A histidine, followed on its helix by an arginine, marked the largely helical site engaged by a nanobody on the Hpt domain-containing protein from Enterobacteriaceae. All structures and outcomes here were predicted by a model, not measured.

Target sequence: MSETSRAAFDEKRLAVLAQGNRSLMLTALRDAQRENRRDLEAARVAAREENYPSVKHHIHRLNGTAQLLGANELVNIAQRLEDRLPDAISTTELINVLDQIESSLNKLEQSIECFQS

Starting nanobody: QVQLVETGGGLVQAGGSLRLSCAASGRITDSTVMAWFRQAPGTEREFVALILYEDFAIYADSVKGRFVISRDNDKNMAYLQMNSLKSEDTAIYYCGALRLRPGGGGGPGGLRWYWGQGTQVTVSS

Here is the predicted structure of the unmutated complex.
Amino acid sequence: MSETSRAAFDEKRLAVLAQGNRSLMLTALRDAQRENRRDLEAARVAAREENYPSVKHHIHRLNGTAQLLGANELVNIAQRLEDRLPDAISTTELINVLDQIESSLNKLEQSIECFQS
Amino acid sequence: QVQLVETGGGLVQAGGSLRLSCAASGRITDSTVMAWFRQAPGTEREFVALILYEDFAIYADSVKGRFVISRDNDKNMAYLQMNSLKSEDTAIYYCGALRLRPGGGGGPGGLRWYWGQGTQVTVSS
């Protein structure tokens, strides 16, 4: 199993986006990660306020930025959560899934650092 | 298929401004990346900017702070506001669209850019 094939983002998908430009790929990775963390924080605030439509909004955005990067683990978690919002999830389970999203973002950060080097 | 038509190009003096528009024939959704690329004679097509949603934009370093990309999904439009233009901004500007696919799996047709025919921007010194 190749370690490069286990990156938390899809380099080939990102290369299609960037038309093979490595500098653009790095910019997309870093800017998307900043946006992901902003959306996760907004989702946590909305969850504490039990504003489930707002949680769904931010998860939808995070799902899209994850798709931009081909971050398949993150896409799968976000898509499953988005499908259960606003009605089919308890607040306790919602917080647990947001923690899983944060863990996936941390893995993605490590993959970006490796890609840069 | 999505067809894209750029307008707003022309001749402008250095330091001036232009606003490019891109009209899409198909529906633009939150899952559609809209972008601008440019190509000067003798060079490869160069990334300028892209936008996802109304407020997540990525810019090439050469245009950051001078250009602003925007979109209006209800009108199926994307825009590029170009300020403080320089002679090196002279190029054909292409609007691009990229539809994201949820789930991450490969599907028929794959992931590909759709391009407009381009609009010429010429910056005179």

Numbering is sequential along each chain. Each candidate carried binder substitutions and was compared with the template, the best design up to that point.

## Candidate 1

Y53->W/F56->L altered CDR2. Y53 had hydrogen-bonded to the backbone of target H60, R61 and G64, while F56 lay against target D31, A32, E35 and T65. Predicted affinity was essentially unchanged, and the template stayed. W53 kept the R61 backbone bond and added a bond to target T65, perhaps offsetting L56's loss of A32.

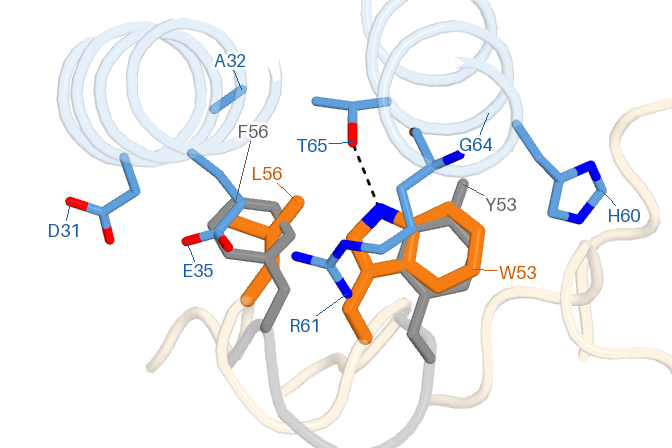
Y53->W/F56->L near target E35, R61 and T65, with old side chains gray, new ones orange and target residues blue. The close-ups each come from a single predicted structure, whose polar contacts are dashed; the discussion ignores those that don't recur across predictions.

## Candidate 2

I58->T replaced a CDR2 residue resting on target A28 and D31. Computed binding went down sharply. T58 touched target T27 and hydrogen-bonded to D31 but left A28, suggesting that a polar bond could not replace nonpolar coverage here.

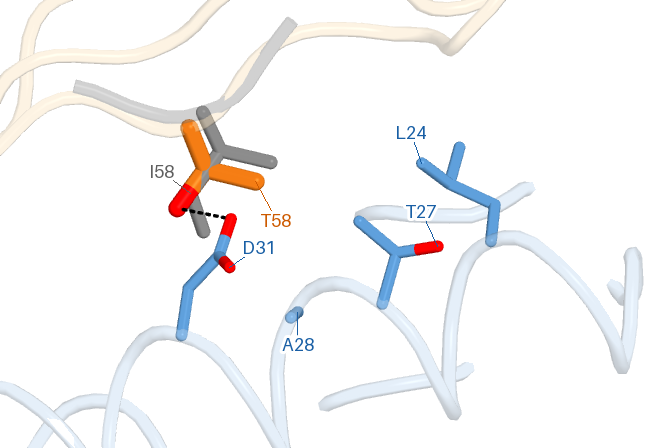
I58->T beside target T27, A28 and D31.

## Candidate 3

L52->I/F56->Y changed CDR2 residues that contacted target G64 and the D31/A32/E35/T65 patch, respectively. The candidate scored far below the template. I52 retained G64, whereas Y56 gave up D31 and A32, reached target R61 and hydrogen-bonded to T65. The hydroxyl may have displaced the ring, though this pair did not isolate its effect.

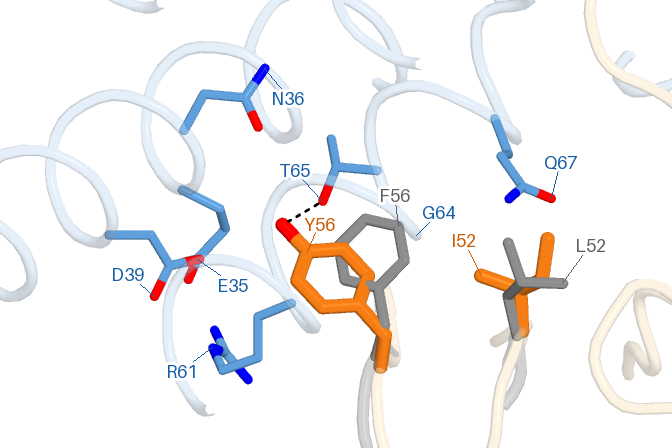
L52->I/F56->Y near target E35, R61, G64 and T65, with the old binder overlaid on the new pose.

## Candidate 4

L50->R/D55->N removed a CDR2 leucine touching target L17 and an aspartate that formed a salt bridge with target R61, close to the like-charged E35. Predicted affinity fell steeply. The model could not place the binder reliably; a charge against L17, the missing bridge, or both might have been responsible.

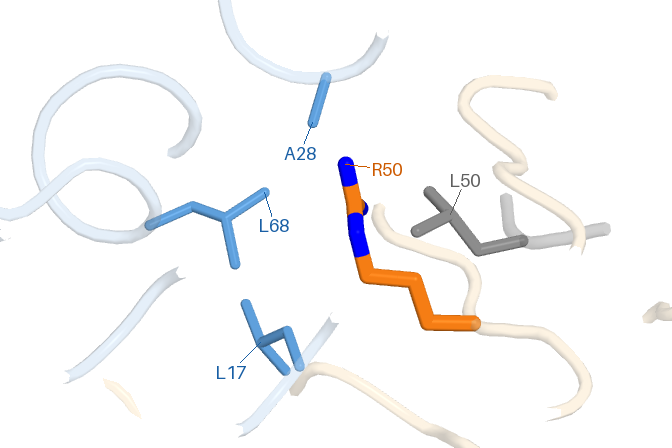
L50->R with target L17, A28 and L68.

## Candidate 5

In D30->Y/F56->M, the CDR1 aspartate had hydrogen-bonded to target H60, and F56 had covered the patch around target A32. Predicted affinity was much lower. Y30 met H60 without that bond, M56 lost target D31, and binder L52 left target G64. Either substitution could have carried the cost.

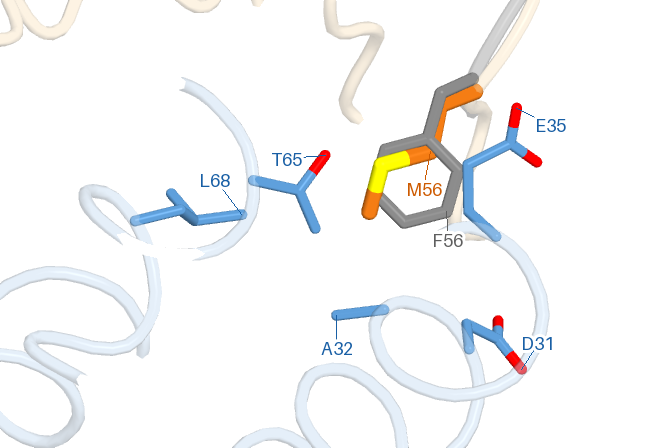
F56->M among target D31, A32, E35 and T65.

## Candidate 6

P108->S/W113->Y altered CDR3. P108 had no persistent target contact, while W113 lay against target L17 and Q19 and hydrogen-bonded to the backbone of V16 and L17. Computed binding went up, and this candidate became the template. Y113 kept those contacts except the V16 bond, and S108 formed no lasting ones. The contacts did not explain the gain, which could not be assigned to either substitution.

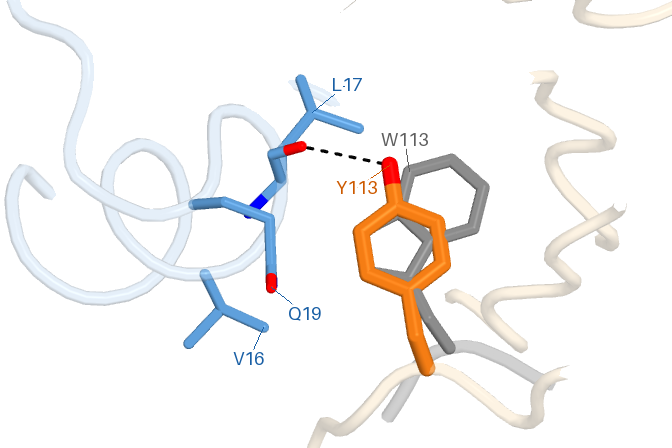
W113->Y beside target V16, L17 and Q19.

## Candidate 7

L50->P/D55->S replaced the leucine on target L17 and the aspartate paired with target R61. The candidate scored well below the template, and its placement was uncertain. Proline may have distorted the binder's strand, and serine could not supply a salt bridge, but their effects were inseparable.

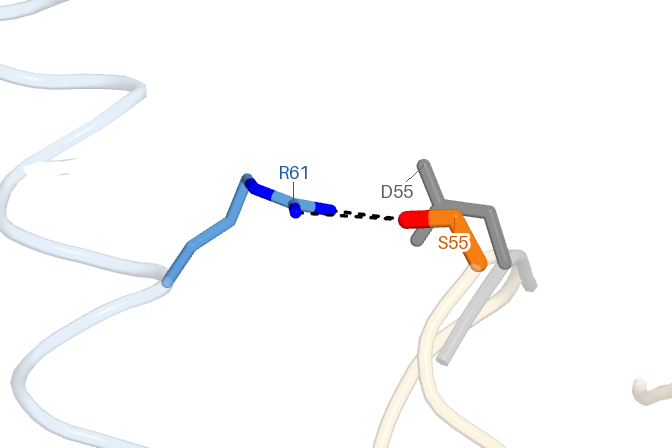
D55->S with target R61.

## Candidate 8

L52->F/F56->I moved the aromatic ring within CDR2. L52 had touched target G64 and T65, and F56 had spanned target D31, A32, E35 and T65. Predicted affinity held level, leaving the template in place. F52 met target G64, Q67 and L68, while I56 touched only G64 and T65. Gains elsewhere, including a salt bridge from binder K64 to target D31, may have balanced lost bonds to target H60.

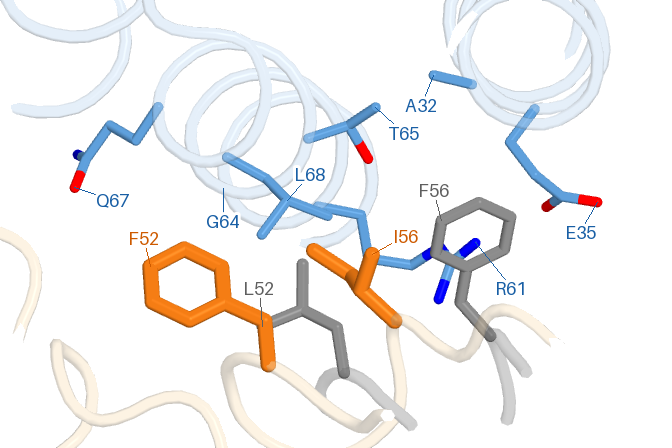
L52->F/F56->I near target G64, T65, Q67 and L68.

## Candidate 9

Y53->F/Y113->W removed the hydroxyl bonded to the backbone of target H60, R61 and G64, and restored tryptophan against target L17 and Q19. The candidate scored about the same and was not kept. F53 still lay on R61 and G64, and W113 regained the target V16 backbone bond. Either Y53's bonds mattered little or the substitutions offset each other.

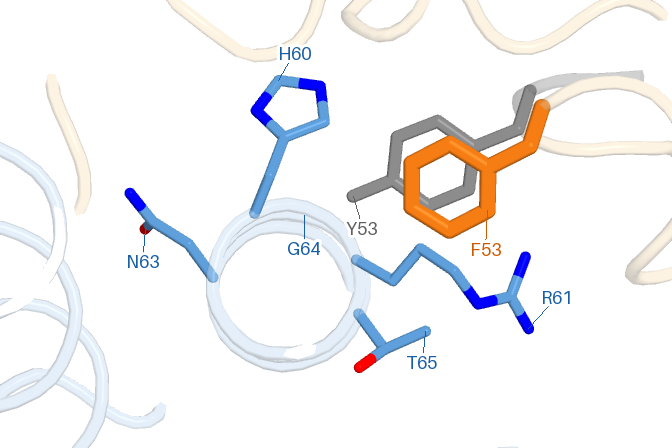
Y53->F beside target H60, R61 and G64.

## Candidate 10

L52->M lengthened the side chain on target G64 and T65. Computed binding went down. M52 additionally reached target L68, but the pose shifted, binder Y53 lost its backbone bonds to target H60 and G64, and binder F56 left T65. The added reach probably came at its neighbours' expense.

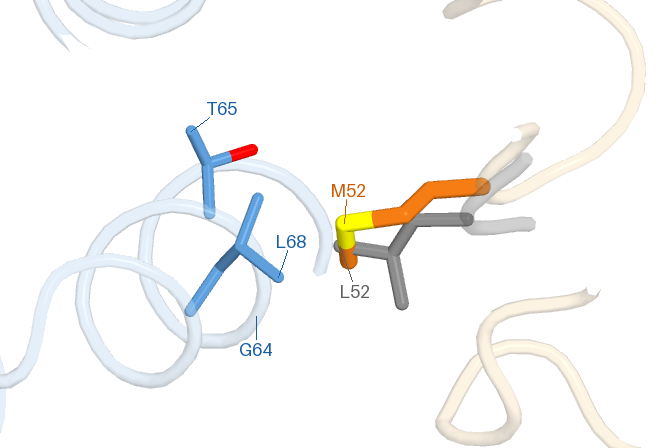
L52->M with target G64, T65 and L68.

## Candidate 11

Y53->R replaced the ring that lay on target R61 and G64 and bonded to the nearby backbone. Predicted affinity rose, making this the new template. R53 formed salt bridges with target E35 and D39, which apparently outweighed the lost backbone bonds and the like charge of R61, still in contact. Binder S31, F56 and I58 also gained contacts with target Q67, L68 and T27, respectively.

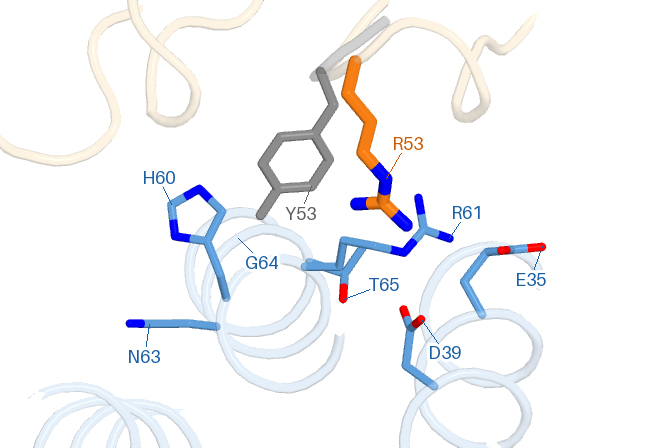
Y53->R near target E35, D39 and R61.

## Candidate 12

L50->M exchanged the leucine against target L17 for an unbranched residue. Predicted affinity was lower. M50 still touched L17, but binder L52 lost target T65 and binder I58 lost target T27. Leucine's shape may have supported the surrounding packing better.

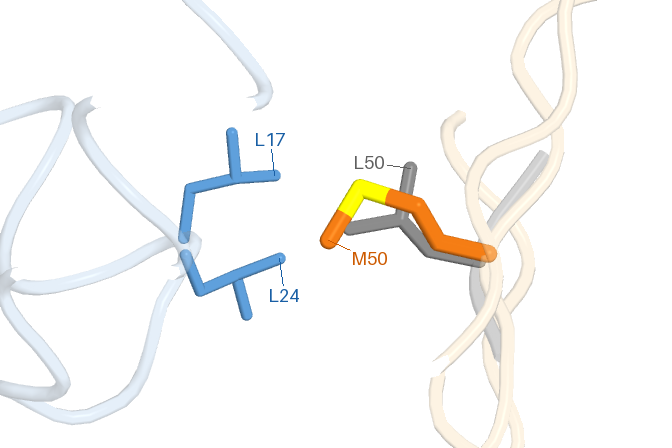
L50->M beside target L17 and L24.

## Candidate 13

L111->I changed the branching of a CDR3 residue touching target R13 and V16. Computed binding scarcely moved, and the template was retained. I111 kept only R13, suggesting that its predecessor's V16 contact contributed little.

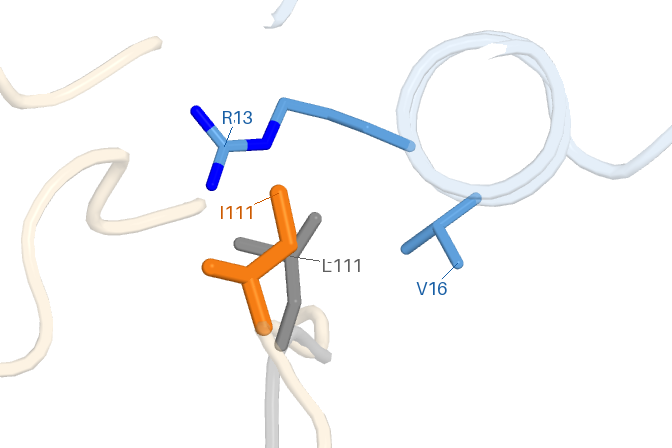
L111->I with target R13 and V16.

## Candidate 14

F56->Y added a hydroxyl to the ring nestled against target D31, A32, E35, T65 and L68. Predicted affinity fell markedly. As in candidate 3, Y56 lost D31 and A32; binder D30 and S31 also lost their bonds to target H60 and Q67. This single substitution suggested that the snug patch accommodated a polar tip poorly.

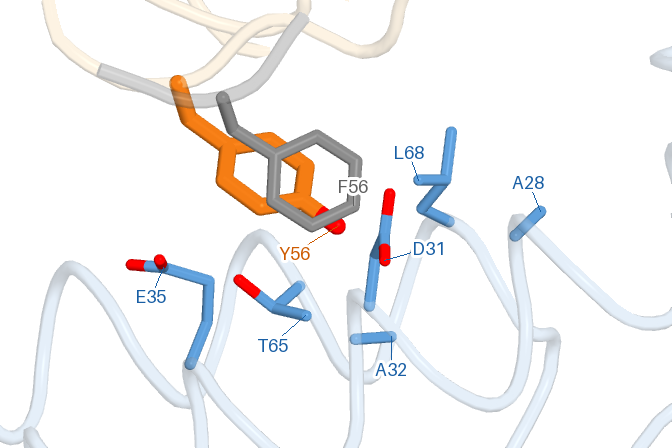
F56->Y among target D31, A32, E35, T65 and L68.

## Candidate 15

L100->D replaced a CDR3 leucine that lay on target Q67 and L68 and hydrogen-bonded through its backbone to target R13. The candidate scored below the template. D100 formed a salt bridge with R13 but left Q67 and L68, and binder V33 lost target L17. The charge pair probably failed to repay the lost packing.

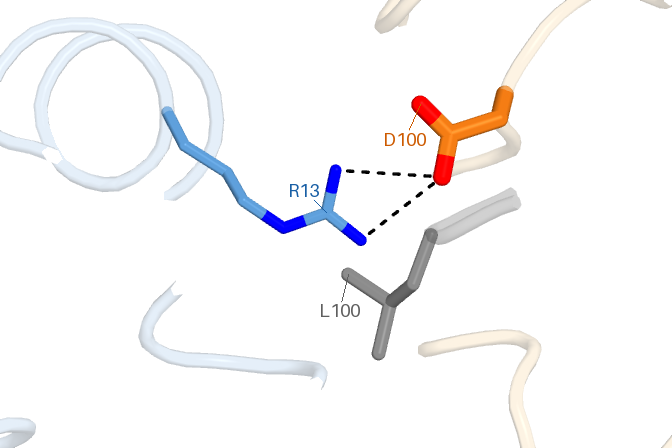
L100->D with target R13, the old binder overlaid on the new pose.

## Final design and site preferences

Candidate 11, carrying Y53->R/P108->S/W113->Y, was the best overall. It scored far above the starting nanobody, and its interface was predicted with confidence.

Final sequence: QVQLVETGGGLVQAGGSLRLSCAASGRITDSTVMAWFRQAPGTEREFVALILREDFAIYADSVKGRFVISRDNDKNMAYLQMNSLKSEDTAIYYCGALRLRPGGGGGSGGLRYYWGQGTQVTVSS

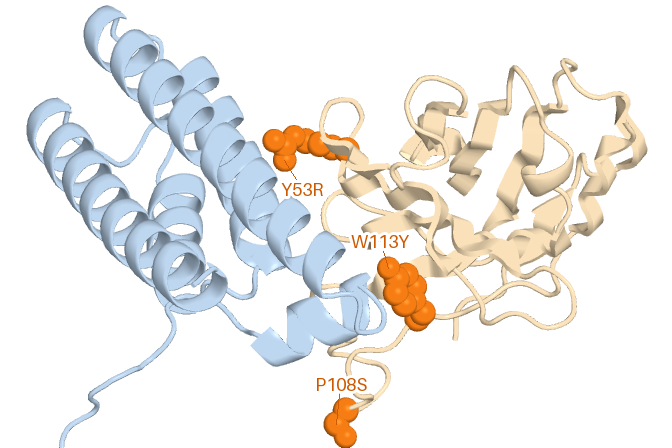
The final complex, with the target pale blue, the binder pale orange and side chains differing from the start as orange spheres.

The predictions favored a nonpolar centre with charged partners alongside. They preferred binder L50 on target L17, L52 on T65, I58 over L24, T27 and A28, and L100 on Q67 and L68. Binder F56 suited the patch around target A32, although leucine or isoleucine was tolerated when paired with a larger aromatic residue nearby.

Arginine at binder position 53, bridging to target E35 and D39, gave the only gain traceable to one substitution. Binder D55 paired with target R61, D30 bonded to H60, and an aromatic residue at 113 covered L17 and Q19, but none of these was tested alone.

The predictions argued against tyrosine at binder position 56, threonine at 58, aspartate at 100, methionine at 50 or 52, and the paired replacements tried at 50 and 55. At positions 56, 58 and 100, new polar bonds did not make up for lost packing.